# Substitutions in a minibinder against a Streptomyces cellulose binding domain-containing protein

The target is a cellulose binding domain-containing protein from Streptomyces.

Target sequence: MTGLTAGTAYTFAVYARDAAGNRSPRSAPVNITTEDTPGGTCSVVHRATNEWPGGFQGEIVIRNTGTTAVNGWTLAFAFADGQTITNMWGGTPTQTGADVRVAAASYTAGIPAGGSVTVGFIGSKGATNTAPTAFTLNGGTCAAA

Starting binder: MSSSDDDAELEEMLEEMLQAAQTLMKELEEAGVTSATLNFTFEGELPNGKRFTMTMQLEYRRR

Every structure and outcome here is a computed prediction about the interface, and none is a laboratory measurement.

## Trial 1: E45Y/R63Q

With E45Y/R63Q, predicted affinity increases over the starting design. In the binder's first strand, Tyr45 keeps the backbone hydrogen bond that Glu45 makes with target Tyr107. It also lies against target Pro112 and Val117 and bonds to the Ser116 backbone. Binder position 63 has no steady contact either way, so covering this nonpolar patch is the likelier benefit. Both substitutions enter the running best.

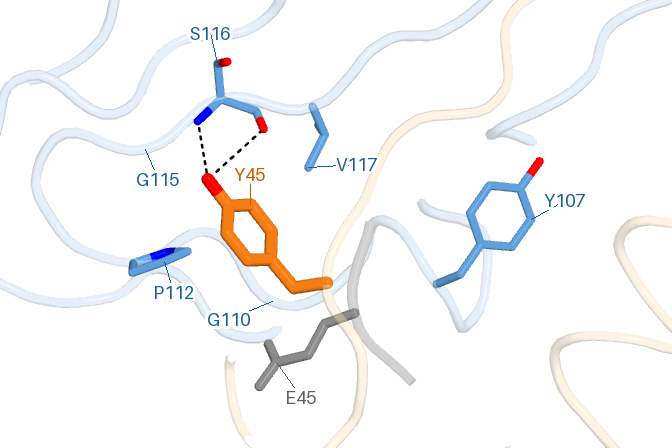
E45Y near target Tyr107, Pro112, Ser116 and Val117, with the old side chain gray, the new one orange and target residues blue. Here and below, any dashes link polar atoms that lie close in one sampled model; the description keeps to bonds found in a majority of the models.

## Trial 2: F40Y/R51P

F40Y/R51P decreases predicted affinity sharply. In the running best, binder Phe40 rests on target Trp89, and binder Arg51 hydrogen-bonds to target Ser116. The variant cannot be placed reliably, so its contacts are unknown. Burying a hydroxyl could be costly, as could putting proline, which lacks a backbone amide hydrogen, into the second strand.

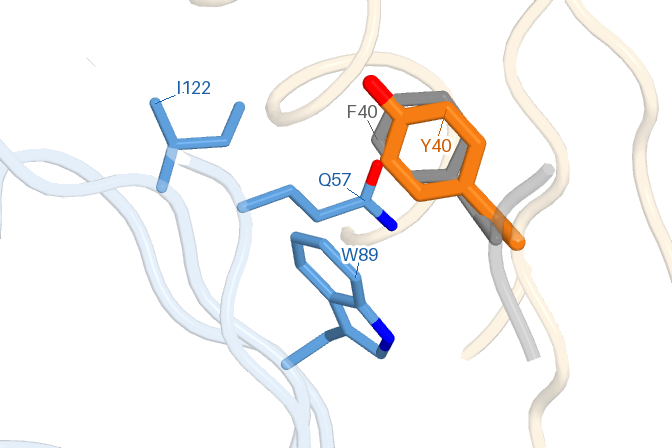
F40Y laid onto the earlier pose, beside target Gln57, Trp89 and Ile122.

## Trial 3: M13W/E43N

Under M13W/E43N, predicted affinity decreases. In the binder's helix, Trp13 meets target Tyr107 as methionine does, but nearby Glu12 and Glu16 lose contacts with target Ser106, Trp89 and Gly90. In the first strand, Asn43 still hydrogen-bonds to target Thr118 but gives up glutamate's close fit against it. Either a crowded helix or a looser strand could be responsible.

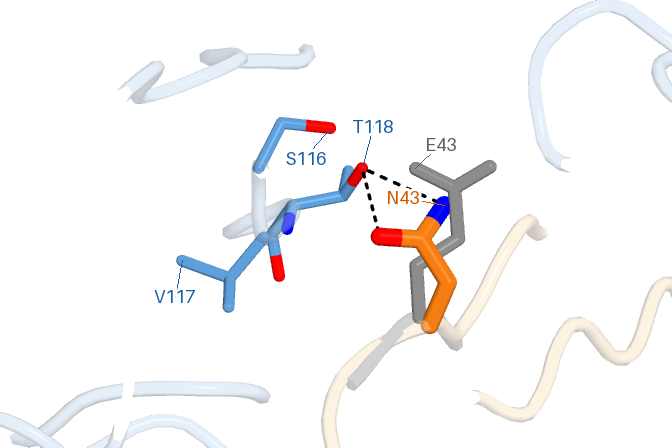
E43N beside target Ser116, Val117 and Thr118, with the old binder laid onto the new pose.

## Trial 4: E12K/R51Y

E12K/R51Y leaves predicted affinity about the same and is not kept. Binder Lys12 and Tyr51 only graze target Ser106 and Ser116, where the old residues form hydrogen bonds. The binder shifts, and its Glu9 and Glu43 bond to those serines instead, which may offset the losses.

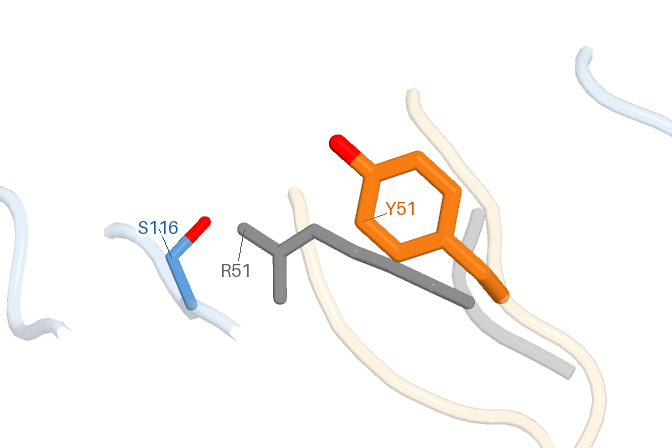
R51Y beside target Ser116, with the old binder laid onto the new pose.

## Trial 5: V33D/F52V

The pair V33D/F52V decreases predicted affinity. Binder Phe52 reaches target Tyr107 from the second strand, whereas the smaller valine has no lasting contact. Loop residue 33 stays at the fringe of target Trp52 and Pro53, but now carries a charge that suits those rings poorly. The pose also shifts, and either substitution may contribute to the decline.

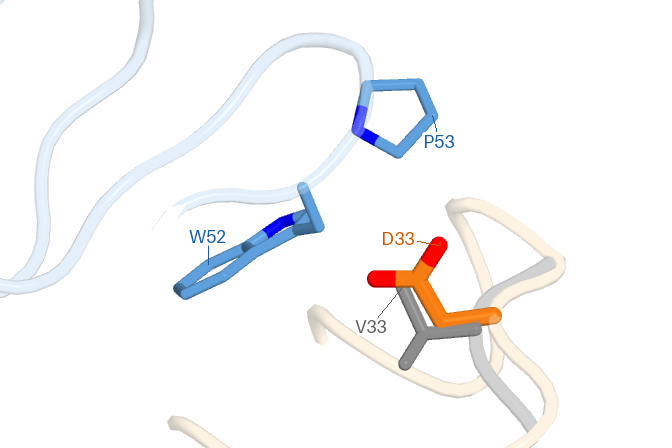
V33D near target Trp52 and Pro53, with the old binder laid onto the new pose.

## Trial 6: E27M/L38F

With E27M/L38F, predicted affinity increases, and the variant becomes the running best. In the binder's helix, Glu27 contacts only target Trp52, while Met27 also reaches Thr86 and Ile122. In the first strand, Phe38 keeps leucine's contact with target Asn50 and adds Trp52. Surrounding the tryptophan with nonpolar side chains plausibly helps, although the two contributions cannot be separated.

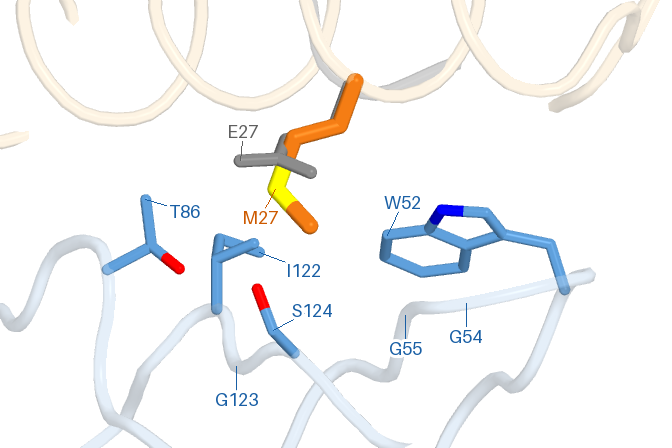
E27M among target Trp52, Thr86 and Ile122, with the old binder laid onto the new pose.

## Trial 7: M27L/F38Y

M27L/F38Y brings a large decrease in predicted affinity. Binder Leu27 only brushes target Trp52, Thr86 and Ile122, against which methionine fits closely, and the pose moves. Binder Tyr38 retains the contacts with target Asn50 and Trp52. Shorter, branched leucine may lack the necessary reach despite being hydrophobic, and the tyrosine hydroxyl may add its own cost.

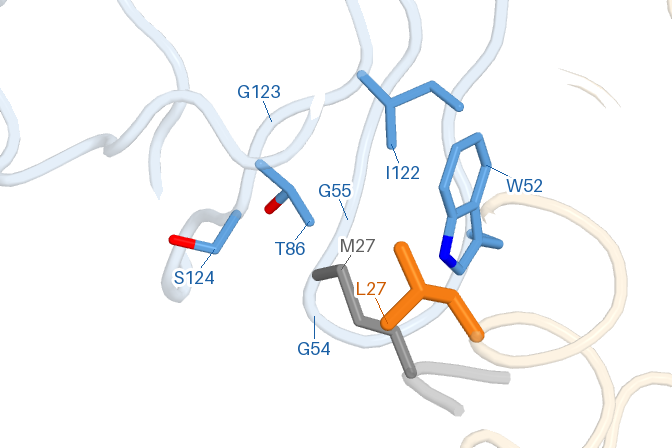
M27L facing target Trp52, Thr86 and Ile122.

## Trial 8: M25F/R51A

After M25F/R51A, predicted affinity decreases. Binder Ala51 cannot make arginine's hydrogen bonds to target Ser116, while helix position 25 has no steady target contact in either form. Those lost bonds are a reasonable suspect. Trial 4 tolerates their removal, but there another binder residue takes over at Ser116, and here none does.

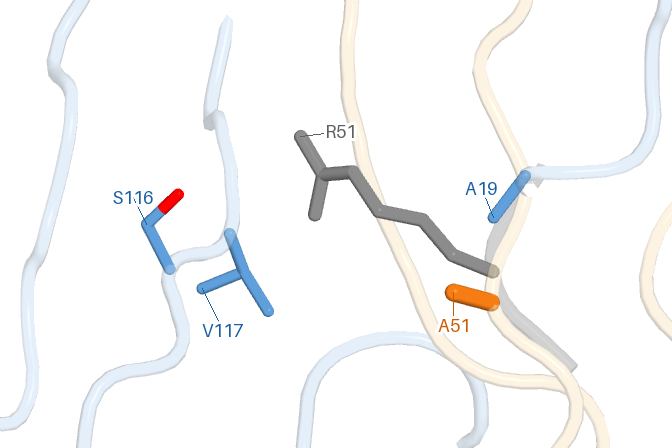
R51A near target Ala19, Ser116 and Val117.

## Trial 9: E9F/L28G

For E9F/L28G, predicted affinity decreases steeply. Binder Phe9 keeps contact with target Ser106 and adds Tyr107, but Gly28 loses leucine's contact with target Trp52. Glycine also tends to destabilize helices, so L28G is the more probable cause, though it is not tested alone.

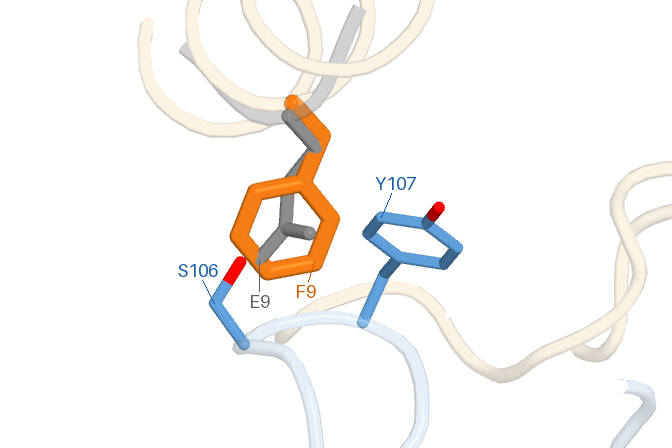
E9F beside target Ser106 and Tyr107.

## Trial 10: Y45D/Q63L

With Y45D/Q63L, predicted affinity is essentially unchanged, and the running best stands. The binder moves, and Asp45 pairs its backbone with target Ser116 instead of Tyr107, touching Pro112 and Gly115 but no longer Val117. Binder position 63 remains free. New helix contacts with target Asn87 and Trp89 may compensate for the missing tyrosine ring.

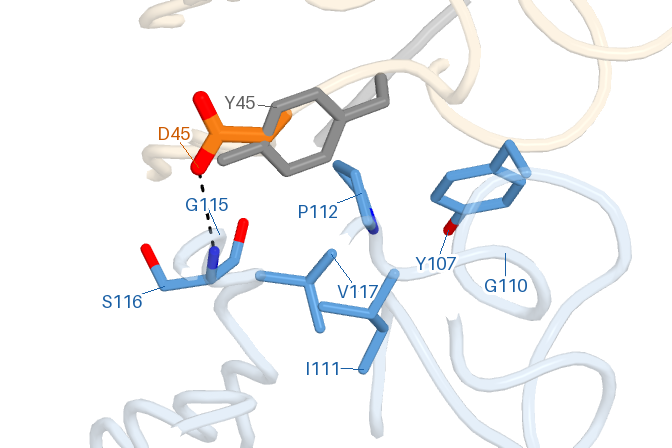
Y45D near target Tyr107, Pro112, Gly115, Ser116 and Val117.

## Trial 11: Q57S/E59V

Q57S/E59V makes no appreciable difference to predicted affinity and is set aside. Both positions lie in the binder's second strand, and neither engages the target steadily before or after, which is consistent with a neutral result.

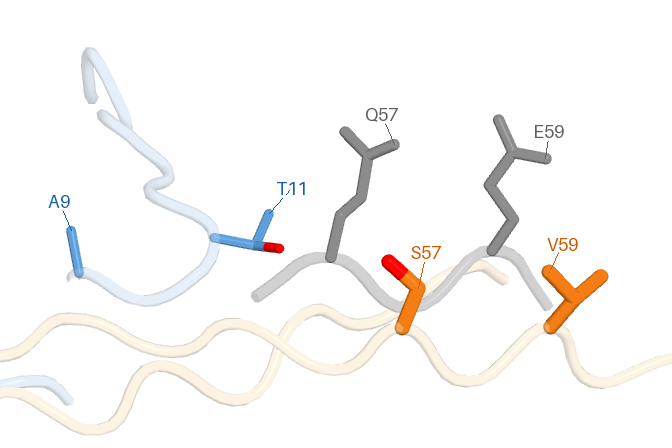
Q57S/E59V with target Ala9 and Thr11.

## Trial 12: M27F/L58I

M27F/L58I decreases predicted affinity. Binder Phe27 still meets target Trp52 and Ile122 but trades Thr86 for Gly123 and Ser124, and binder Val33 loses Trp52. Position 58 of the binder stays off the interface. A rigid ring may fit this site less well than flexible methionine, although an effect of Ile58 on the fold is also possible.

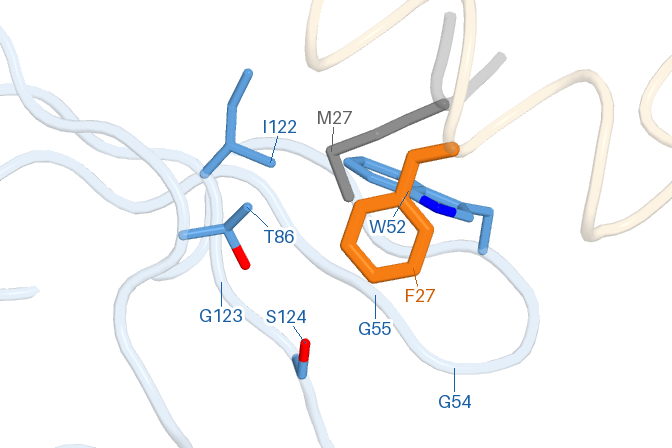
M27F among target Trp52, Thr86, Ile122, Gly123 and Ser124.

## Trial 13: L28W/T53V

With L28W/T53V, predicted affinity decreases. Binder Trp28 touches target Trp52 as leucine does, and Val53 gains a backbone bond to target Arg17 where threonine has no steady contact. However, binder Val33 leaves Trp52, and binder Tyr45 and Arg51 lose hydrogen bonding to target Ser116. The bulky indole may disturb the surrounding fit.

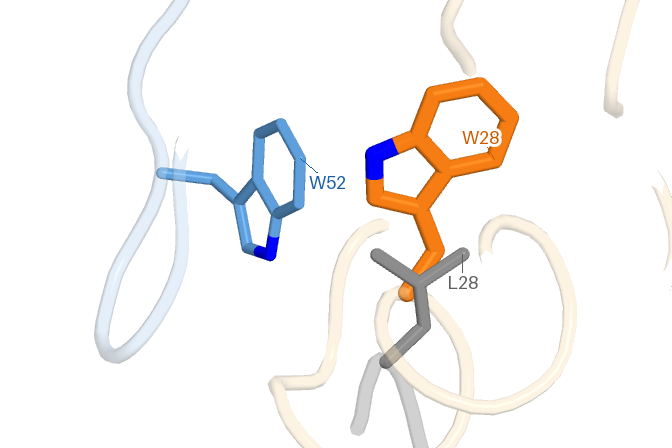
L28W beside target Trp52.

## Trial 14: F38Y/M54L

F38Y/M54L produces a decrease in predicted affinity. Binder Tyr38 keeps phenylalanine's contacts with target Asn50 and Trp52, and Leu54 newly reaches target Ala16, but binder Val33 loses Trp52. Both variants carrying F38Y fare worse, suggesting that the hydroxyl is unwelcome here, though each has a second substitution.

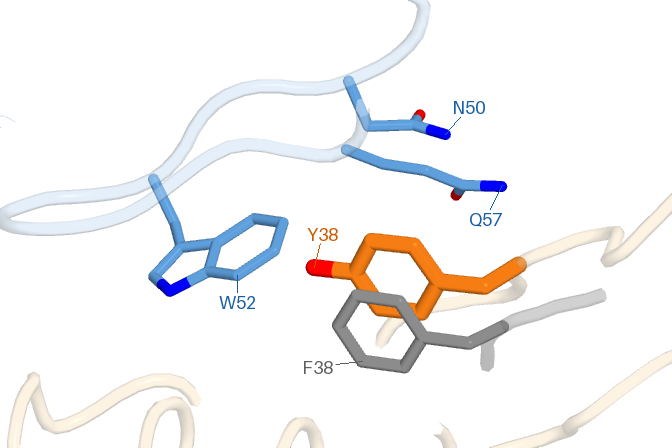
F38Y near target Asn50, Trp52 and Gln57.

## Trial 15: E12N/A20N

Under E12N/A20N, predicted affinity decreases. Binder Asn12 loses glutamate's hydrogen bond to target Ser106 and its contact with Tyr107. Further along the helix, Asn20 stays against target Trp89 and adds a bond to Asn87. That gain may not repay burying a polar amide, and unlike in trial 4, no new bond to Ser106 appears.

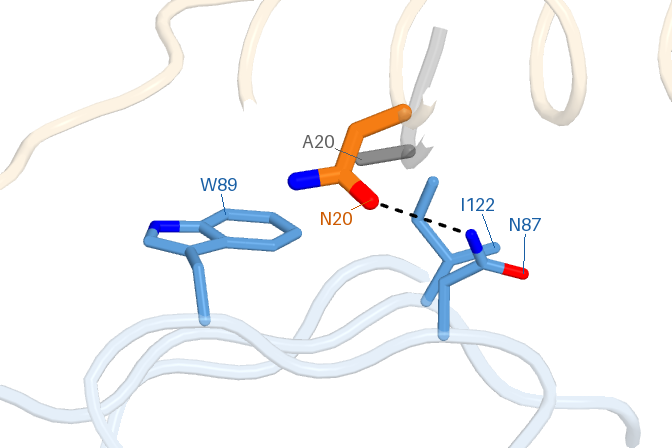
A20N near target Asn87, Trp89 and Ile122.

## Trial 16: Q57Y/L58A

The substitutions Q57Y/L58A decrease predicted affinity. Neither old binder residue has a steady target contact, while Tyr57 skims target Thr11, Phe12 and Ala13, and Ala58 rests on Phe12. These contacts do not explain the decline. Shortening Leu58 might weaken the binder's own core.

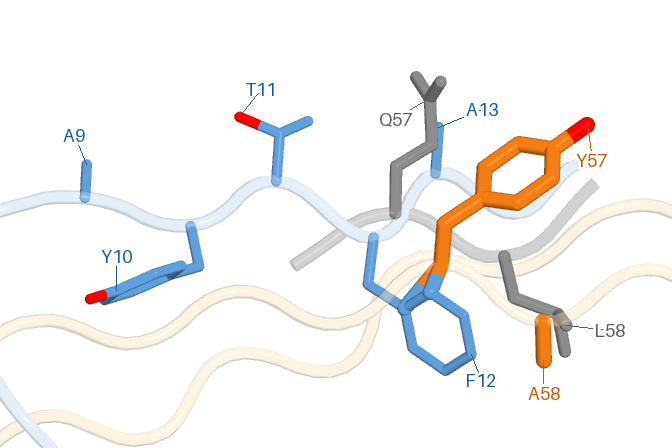
Q57Y/L58A near target Thr11, Phe12 and Ala13.

## Trial 17: T41R/E43V

T41R/E43V increases predicted affinity, and both substitutions join the running best. In the binder's first strand, Arg41 keeps the backbone bond to target Trp89 and adds a salt bridge with target Glu59. Val43 gives up glutamate's side-chain bond to target Thr118 but keeps the backbone pairing and adds contact with Val117. Charge complementarity and valine's preference for strands could both contribute.

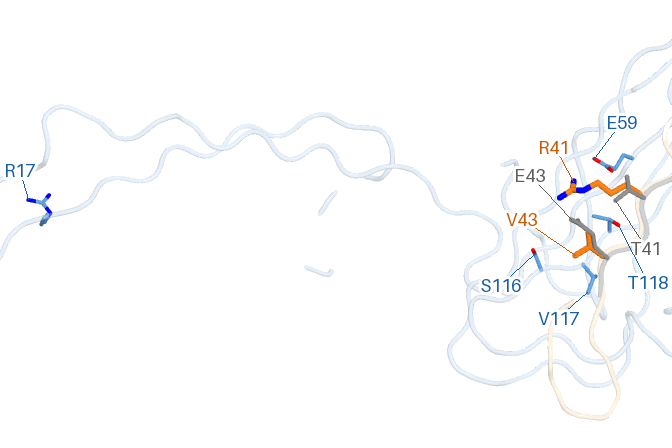
T41R/E43V with target Glu59, Val117 and Thr118.

## Trial 18: E29R/T55F

With E29R/T55F, predicted affinity decreases. Neither binder position, 29 in the helix or 55 in the second strand, holds a target contact before or after. Elsewhere, binder Glu9 and Leu24 lose touch with target Tyr107 and Ile122, respectively. The effect seems indirect, and its cause is unclear.

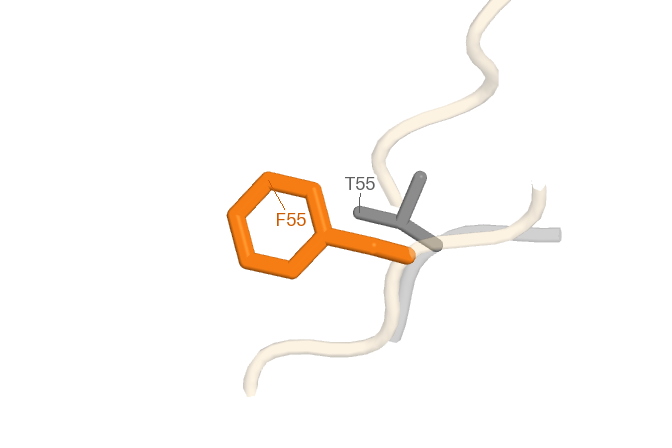
T55F, with no target residue close enough to be drawn.

## Trial 19: A36Q/E59V

A36Q/E59V leaves predicted affinity roughly level and is not carried forward. Unlike alanine, Gln36 in the binder's first strand hydrogen-bonds to target Asn50 and the Glu51 backbone, while binder position 59 stays out of contact. Binder Leu24 and Phe42 lose contact with target Ile122 and Tyr107, respectively, perhaps cancelling the gain.

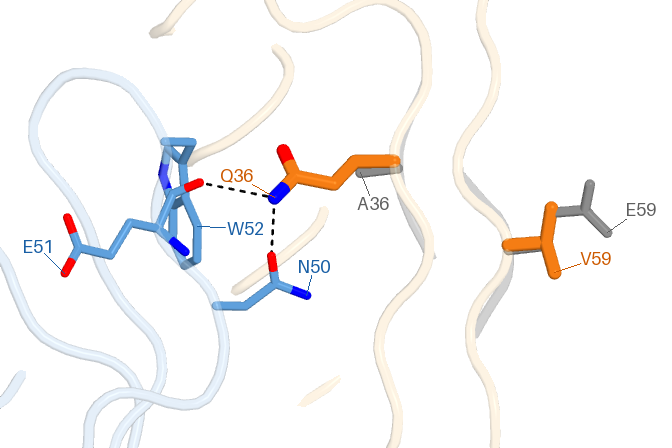
A36Q/E59V with target Asn50, Glu51 and Trp52.

## The final design

The best design overall comes from trial 17 and carries E27M/L38F/T41R/E43V/Y45 in its interface, the tyrosine arising from E45Y, along with R63Q at its end. Its predicted affinity is far higher than that of the start, and its interface is modelled with confidence.

Final binder: MSSSDDDAELEEMLEEMLQAAQTLMKMLEEAGVTSATFNFRFVGYLPNGKRFTMTMQLEYRRQ

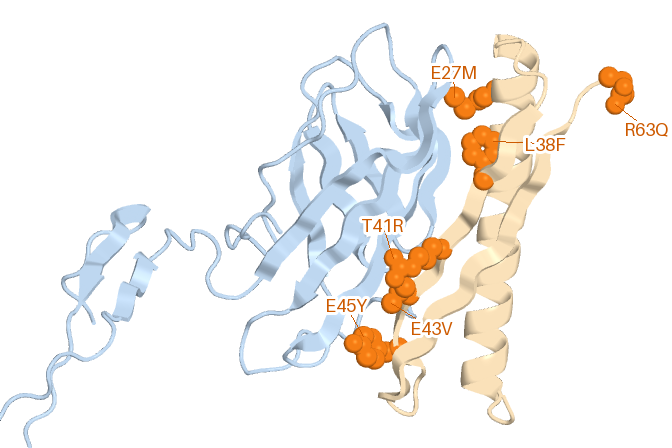
The final complex, with the target pale blue, the binder pale orange and side chains that differ from the start as orange spheres.

## What this target wants from a binder

The predictions favor covering the target's Trp52, Trp89 and Tyr107 with largely nonpolar side chains. Around Trp52, they favor flexible Met27 and aromatic Phe38 on the binder, supported by Leu24, Leu28 and Val33. Binder Ala20, Phe40 and Phe42 cover Trp89, while Met13, Phe42 and Phe52 surround Tyr107, with Glu12 and Glu16 adding hydrogen bonds nearby.

Along the binder's first strand, they favor backbone bonding to the target, with a positive Arg41 opposite target Glu59, a branched Val43 against target Val117 and Thr118, and Tyr45 over target Pro112, although aspartate is tolerated there in a shifted pose.

Because the substitutions come in pairs, the cautions are inferences. In the binder, the predictions disfavor leucine or phenylalanine at 27, glycine or tryptophan at 28, tyrosine at 38 or 40, polar residues at 20 or 33, proline at 51 and a small residue at 52. They also disfavor removing hydrogen bonds to target Ser106 or Ser116 without replacing them.